Q: A tyrosine sits in a loop between helices, beside an acidic patch. The target is a YdeI/OmpD-associated family protein from Bacteroidota: MEELIIPEDLDEAFQHYAGSKEYFLGLSKSVKKMMLQWIVLAKRPDTRKKRIDEIAARAAEKDRPKQFQ

The starting antibody Fv is: VH: EVKLEESGGGLVQPGGSLKLSCAASGFTIDDYHMSWVRQTPDKRLELVAATIPIIDKTYYPDSVKGRFTISRDRAKNTLYLQMSSLKSEDTAMYYCTRSEYRGARRIDYWGQGTLVTVSA VL: DIVMTQSQKFMSTSVGDRVTVTCKASQNIGKYLAWYQQKPGQSPKGLIYSATTRFSGVPDRFIGSGSGTDFTLTISNVQSGDLAEYFCQQYSSRFFTFGAGTKLELK

The two are predicted to dock like this:
């Protein structure tokens, strides 16, 4: 199986939300890949930060952005 | 400049109701974890309501669940706490708080507080 | 609920001393621990987050340490302005909770 690389800024965001990284890593490879692609598709730094913040915040609640349910 | 201004506190009889307001400036409340934290006369601090707009969630501890409601007015950039069925143990200074990161739970700003006294 | 215990309610000290305030969590909270300072008549103010990181503008004589269940706030070279109440807070859970506070008094 191919390993996914967590971007440095996403990894930093996980550090502010207890349990978020563990939840994200427990997701299926296809879901993790879609979420990582969603971050990469952000053209603006503001948009990238908002997507990262939502992923980490929802992961702390054992949830994900609605489009990846 | 981040600023949180609470209002709406006062003296109320047991069983009564109050609505607290927290006017926020210098940031958009929908982008942050916002909460109400109270400090009782013995100086104990207790979360009583929280909202995380980015994930569309609210939380209440059992001590106030069903009696307190946190809400927001986006147009006024204002957070509310509707309190009902008030008890003497609800007597406290009520602080509006903001967390540093969106959805993070550590508090980076506290308002000045508004006093609620529940007494016969 | 995660119970935060500050075993000392009061501590007496003198200017220039070094004091250590303790905080114990009822379960492992990792490093999701903050410290707040409250001076008489004022709102609480953030000192430390992530157990060891100072908030902006906090003097380096305030030193947080610990992880898991046992945490400390050390104040070196105590100043008269440090005479306040100190609260720990866990934010590992969405229902964050506070210790009961430790009041630092001048001897």
């Amino acid at each position: 199986m191919e390993e996914l690389i967590i971007p440095e800024d996403l990894d930093e965001a996980f550090q502010h939300y207890a349990g978020s990284k563990e939840y994200f890593l427990g997701l299926s490879k296809s879901v993790k890949k879609m979420m990582l692609q969603w971050i990469v598709l952000a053209k603006r730094p503001d948009t990238r930060k908002k997507r990262i913040d939502e992923i980490a915040a929802r992961a702390a609640e054992k949830d994900r952005p609605k489009q990846f349910q | 400049e981040v600023k949180l201004e609470e209002s709406g506190g006062g003296l109320v009889q047991p069983g009564g109701s109050l609505k607290l307001s927290c006017a926020a400036s210098g940031f958009t409340i929908d982008d942050y974890h916002m909460s109400w934290v109270r400090q009782t006369p013995d100086k104990r601090l207790e979360l009583v309501a929280a909202t995380i707009p980015i994930i569309d969630k609210t939380y209440y501890p059992d001590s106030v669940k069903g009696r307190f409601t946190i809400s927001r007015d986006r147009a006024k950039n204002t957070l509310y706490l509707q309190m009902s069925s008030l008890k003497s143990e609800d007597t406290a200074m009520y602080y509006c708080t903001r967390s540093e990161y969106r959805g993070a739970r550590r508090i980076d700003y506290w308002g000045q507080g508004t006093l609620v006294t529940v007494s016969a | 609920d995660i119970v935060m215990t500050q075993s000392q309610k009061f501590m007496s000290t003198s200017v220039g001393d070094r004091v250590t305030v303790t905080c114990k969590a009822s379960q492992n909270i990792g490093k999701y621990l903050a410290w707040y300072q409250q001076k008489p008549g004022q709102s609480p103010k953030g000192l430390i987050y992530s157990a060891t990181t100072r908030f902006s503008g906090v003097p380096d004589r305030f030193i947080g340490s610990g992880s898991g269940t046992d945490f400390t706030l050390t104040i070196s070279n105590v100043q008269s302005g440090d005479l306040a109440e100190y609260f720990c807070q866990q934010y590992s859970s969405r229902f964050f909770t506070f210790g009961a506070g430790t009041k630092l008094e001048l001897k």

How do they meet?

A: Structures and binding changes alike are computer predictions, not laboratory findings. Antibody residues carry HC (heavy chain) or LC (light chain) and are numbered sequentially along each chain; unprefixed residues are the target's. CDR-H3 and LC Y32 meet that tyrosine, Y17, while CDR-H2 lies against the helix spanning E54 to E61.

Q: In HC G103Y/LC R94P, the CDR-H3 glycine has a backbone hydrogen bond to Y17, and the CDR-L3 arginine a salt bridge to E61. Characterise the outcome.

A: Greatly improved predicted binding, making this the parent sequence. HC Y103 rests against H16, while LC P94 only grazes E61. HC Y101 moves from H16 to D53 and, like HC H33, hydrogen-bonds to Y17. The rearranged loop may fit better, though neither edit is isolated.

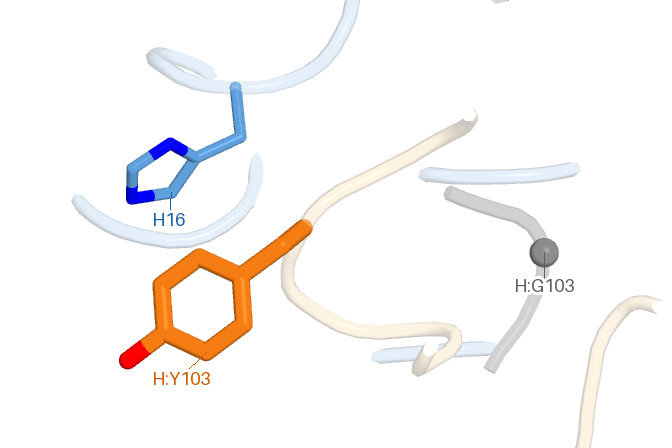
HC G103Y near H16, with the old binder overlaid on the new pose: old side chain gray, new orange, target blue. In every panel, a dashed line is a polar contact in that particular model; only those that persist from model to model count as bonds in the text.

Q: HC D56 has no steady contact; HC R102 bridges E12 and D53 and touches A13. Is binding diminished in HC D56T/R102L?

A: Yes, sharply, in the prediction, and no reliable pose emerges. Leucine cannot pair with those acids, a plausible cause.

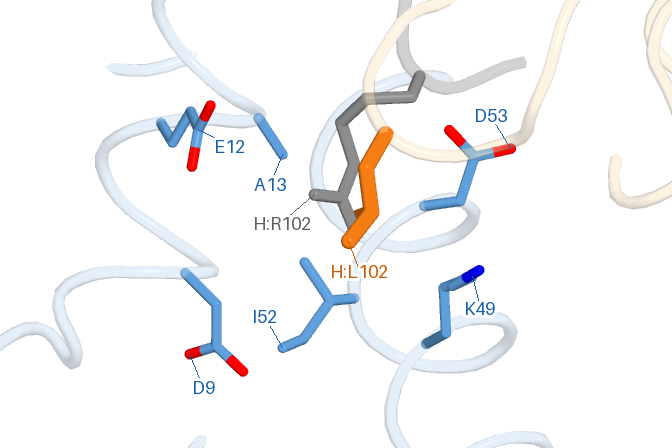
HC R102L amid D9, E12, A13, K49, I52 and D53.

Q: HC R105 bridges E61; LC Y32 hydrogen-bonds to Q15's backbone and covers H16 through A18. Does HC R105K/LC Y32F gain or lose affinity?

A: It loses much predicted affinity. Lysine finds no steady partner, and phenylalanine keeps the packing without the hydrogen bond. Either loss could matter.

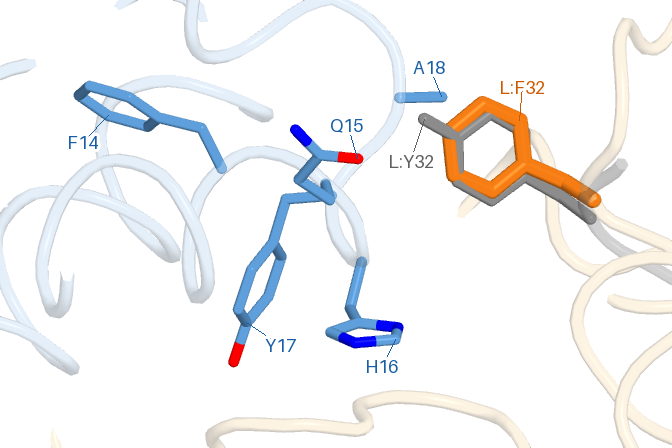
LC Y32F beside F14 through A18.

Q: HC I54, in CDR-H2, lies against D53 and E54; LC P94 grazes E61. Which direction does affinity move with HC I54V/LC P94A?

A: Far downward, as modelled, with no dependable pose. Valine shortens the reach and alanine loosens the loop, perhaps weakening the fit.

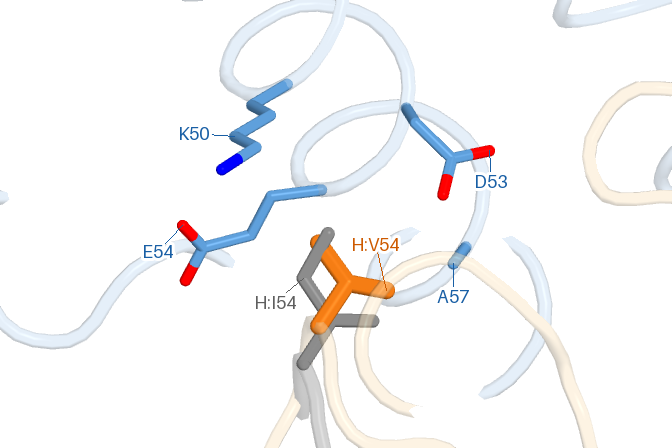
HC I54V near K50, D53, E54 and A57.

Q: Framework LC Y49 and CDR-L2's LC S50 both brush H16. Does LC Y49I/S50W cost us anything?

A: Yes, some predicted binding is lost. Tryptophan reaches Q15, but isoleucine has no steady contact. The added bulk may suit this edge poorly.

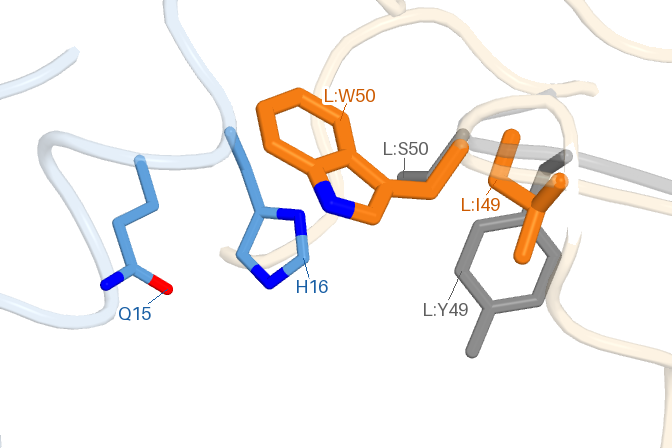
LC Y49I/S50W near Q15 and H16.

Q: LC S92 skims A18, and LC P94 skims E61. Where does LC S92N/P94R stand relative to the parent sequence?

A: Far behind in predicted binding, without a trustworthy pose. Both larger side chains might disturb CDR-L3.

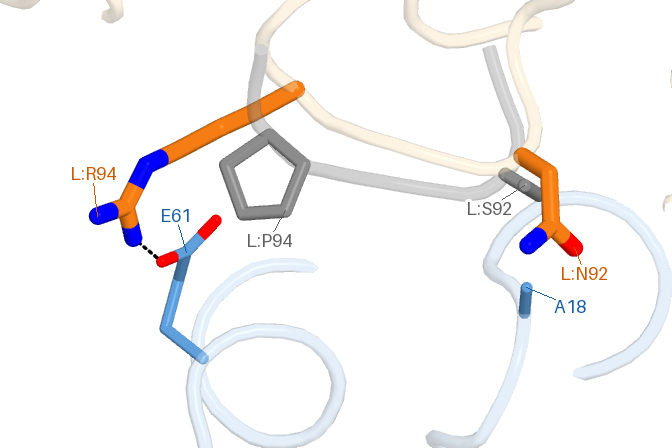
LC S92N/P94R near A18 and E61.

Q: HC Y103 rests on H16 and HC A104 on Y17. Characterise HC Y103I/A104E.

A: Severely impaired predicted binding, with the pose unresolved. Losing a ring against histidine, or putting a charge against Y17, could explain it.

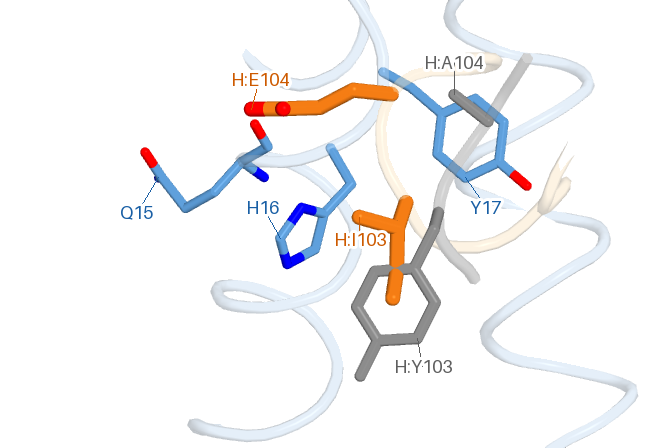
HC Y103I/A104E near Q15, H16 and Y17.

Q: HC R105 pairs with E61; LC S93 has no steady contact. Is binding diminished in HC R105Y/LC S93N?

A: No, it is predicted to be greatly enhanced, and both edits carry forward. HC Y105 settles against Y17, while LC N93 stays off the target. Aromatic packing may be worth more here than the salt bridge, though the asparagine could help indirectly.

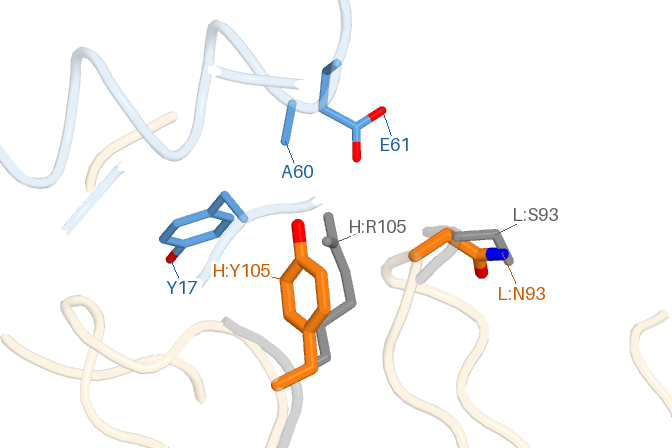
HC R105Y/LC S93N with Y17, A60 and E61.

Q: Neither HC I52 nor LC F95 steadily touches the target. Does HC I52M/LC F95L gain or lose affinity?

A: It gains predicted affinity and becomes the parent sequence. Neither new residue makes steady contact, and HC I54 loses a contact with K50, so the contacts leave this unexplained.

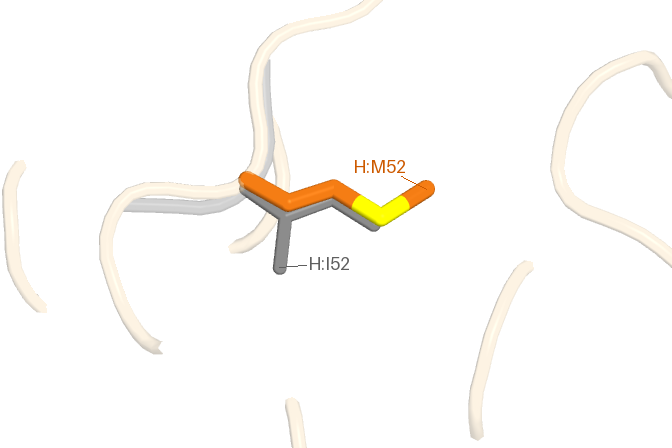
HC I52M, with no target residue close enough to draw.

Q: HC I55 lies against A57 and R58; LC S92 brushes A18. Which way does affinity move with HC I55N/LC S92G?

A: Steeply downward in the prediction, with no credible pose. Polar asparagine probably suits that helix patch poorly, and glycine may slacken CDR-L3.

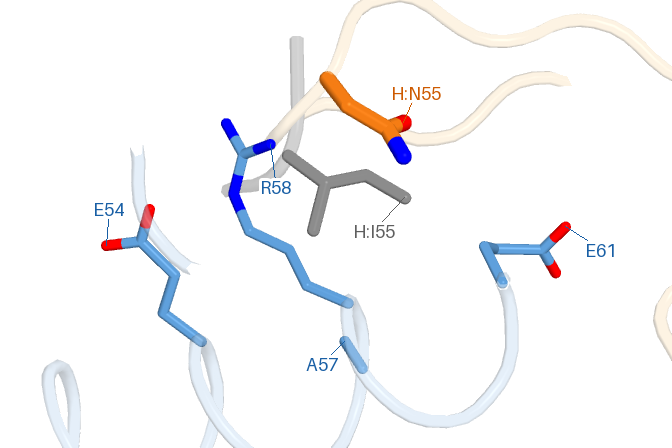
HC I55N near E54, A57, R58 and E61.

Q: HC I54 contacts D53 and E54, and LC P94 now rests against E61. Does HC I54V/LC P94R cost anything?

A: Yes, predicted binding drops. Arginine bridges E61 and HC Y101 reaches A57, but valine loses D53. The bridge apparently cannot offset the shorter side chain or the missing proline.

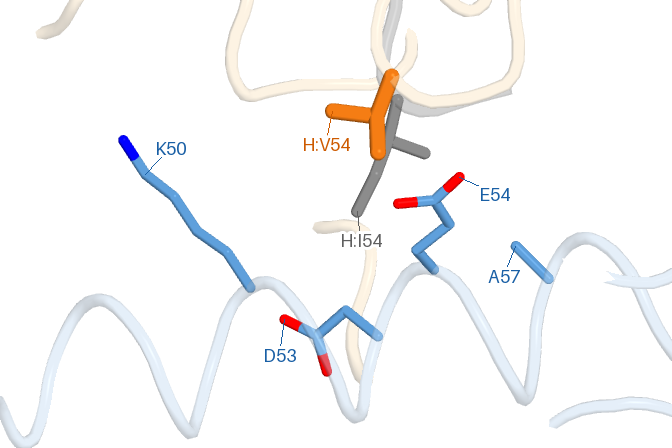
HC I54V beside K50, D53, E54 and A57.

Q: HC Y103 meets H16 and HC Y105 meets Y17. Where does HC Y103W/Y105K stand?

A: Far behind the parent sequence, as computed. Tryptophan keeps H16, but lysine hardly reaches Y17, and HC R102 loses E12 and A13. The larger ring may displace the loop, or Y17 may miss its aromatic partner.

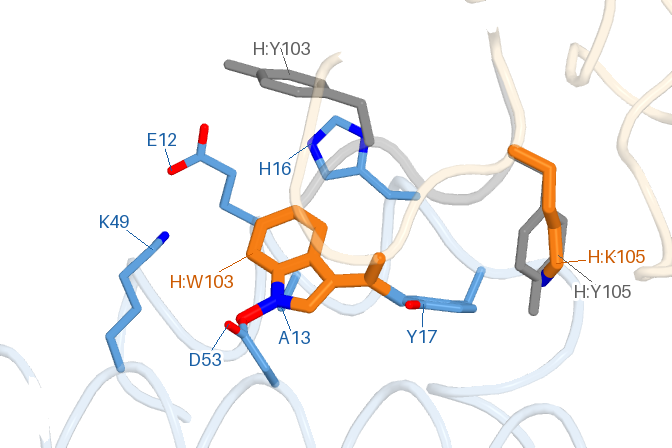
HC Y103W/Y105K near E12, A13, H16, Y17, K49 and D53, with the old binder overlaid on the new pose.

Q: HC K57 grazes E61, which LC P94 also contacts. Characterise HC K57R/LC P94N.

A: Impaired predicted binding. Arginine bridges E61 and D63, and asparagine hydrogen-bonds to E61. However, the arginine nears positive R58 and HC I55 loses A57, which may outweigh those gains.

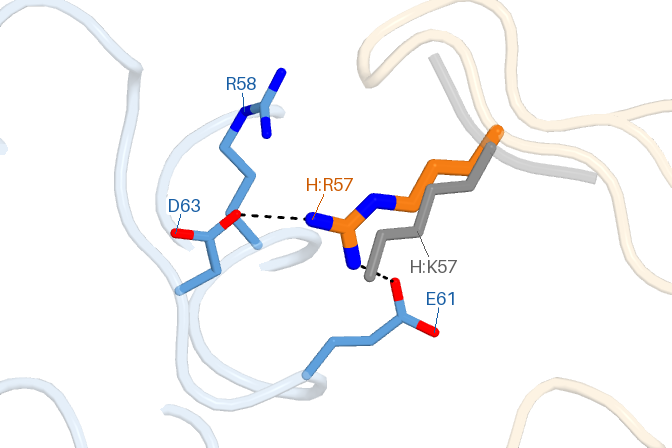
HC K57R near R58, E61 and D63.

Q: HC D31, in CDR-H1, bridges K50; LC Y49 brushes H16. Is binding diminished in HC D31F/LC Y49S?

A: Yes, the predicted loss is large. Neither replacement holds a steady contact, and the lost charge pair is a likely contributor.

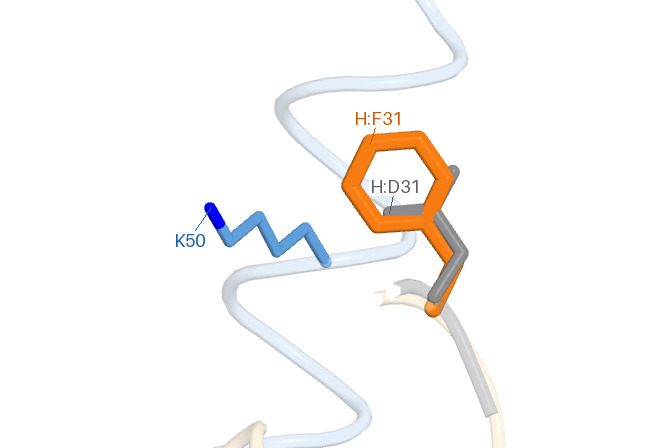
HC D31F near K50.

Q: HC Y101 has a backbone hydrogen bond to Y17 and lies against D53; HC A104 touches Y17. Does HC Y101I/A104K gain or lose affinity?

A: It loses heavily in the prediction, leaving the pose uncertain. Isoleucine may not replace the ring, and lysine may crowd Y17.

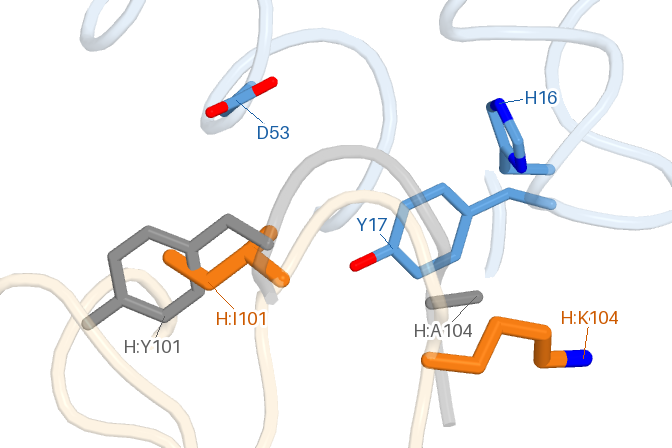
HC Y101I/A104K near H16, Y17 and D53.

Q: LC Y32 bonds to Q15's backbone and covers H16 through A18; LC Y49 skims H16. Which way does affinity move with LC Y32D/Y49F?

A: Far downward, as modelled. Phenylalanine still skims H16, but aspartate loses the hydrogen bond and Y17, only brushing the rest. That probably dominates.

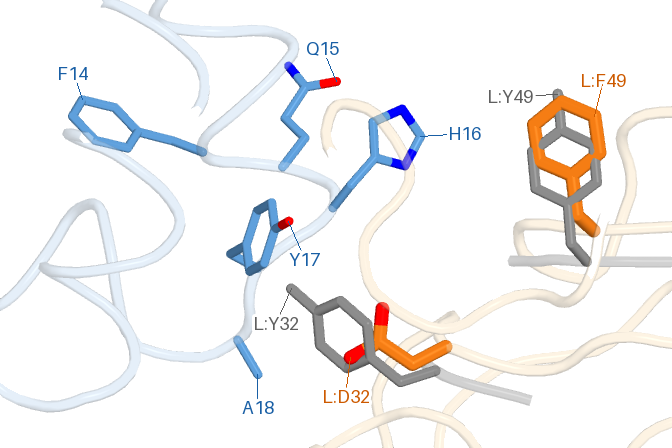
LC Y32D/Y49F beside F14 through A18.

Q: HC Y101 engages Y17 and D53, and HC Y105 rests on Y17. Does HC Y101H/Y105R cost anything?

A: Yes, much predicted binding is lost. Histidine shifts to H16, arginine returns to E61, and HC R102 nears positive K49. Both edited positions give up Y17, the likely reason.

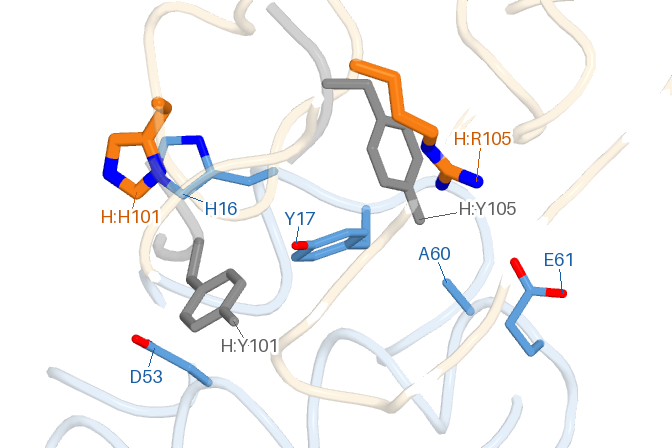
HC Y101H/Y105R near H16, Y17, D53, A60 and E61.

Q: Which candidate is best overall?

A: The one combining HC I52M/G103Y/R105Y and LC S93N/R94P/F95L, with a confidently modelled interface and far better predicted binding than the start: VH: EVKLEESGGGLVQPGGSLKLSCAASGFTIDDYHMSWVRQTPDKRLELVAATMPIIDKTYYPDSVKGRFTISRDRAKNTLYLQMSSLKSEDTAMYYCTRSEYRYAYRIDYWGQGTLVTVSA VL: DIVMTQSQKFMSTSVGDRVTVTCKASQNIGKYLAWYQQKPGQSPKGLIYSATTRFSGVPDRFIGSGSGTDFTLTISNVQSGDLAEYFCQQYSNPLFTFGAGTKLELK

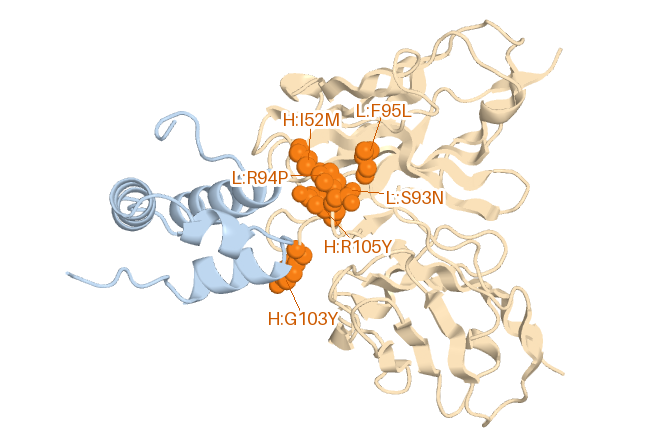
The final complex, target pale blue and binder pale orange, with changed side chains as orange spheres.

Q: What does this target want from a binder?

A: The predictions favor surrounding H16 and Y17 with tyrosines at HC 101, 103 and 105 and LC 32, a small HC A104, and a hydrogen bond from HC H33. They favor HC R102 between E12 and D53, HC D31 opposite K50, and isoleucines at HC 54 and 55 against the helix. Near E61, they favor LC P94 and the hydrogen bond from HC Y59.

They disfavor trading those rings for charges, shrinking the isoleucines or making them polar, and adding salt bridges to E61 at the expense of packing. Because the edits come in pairs, each single-position preference remains an inference.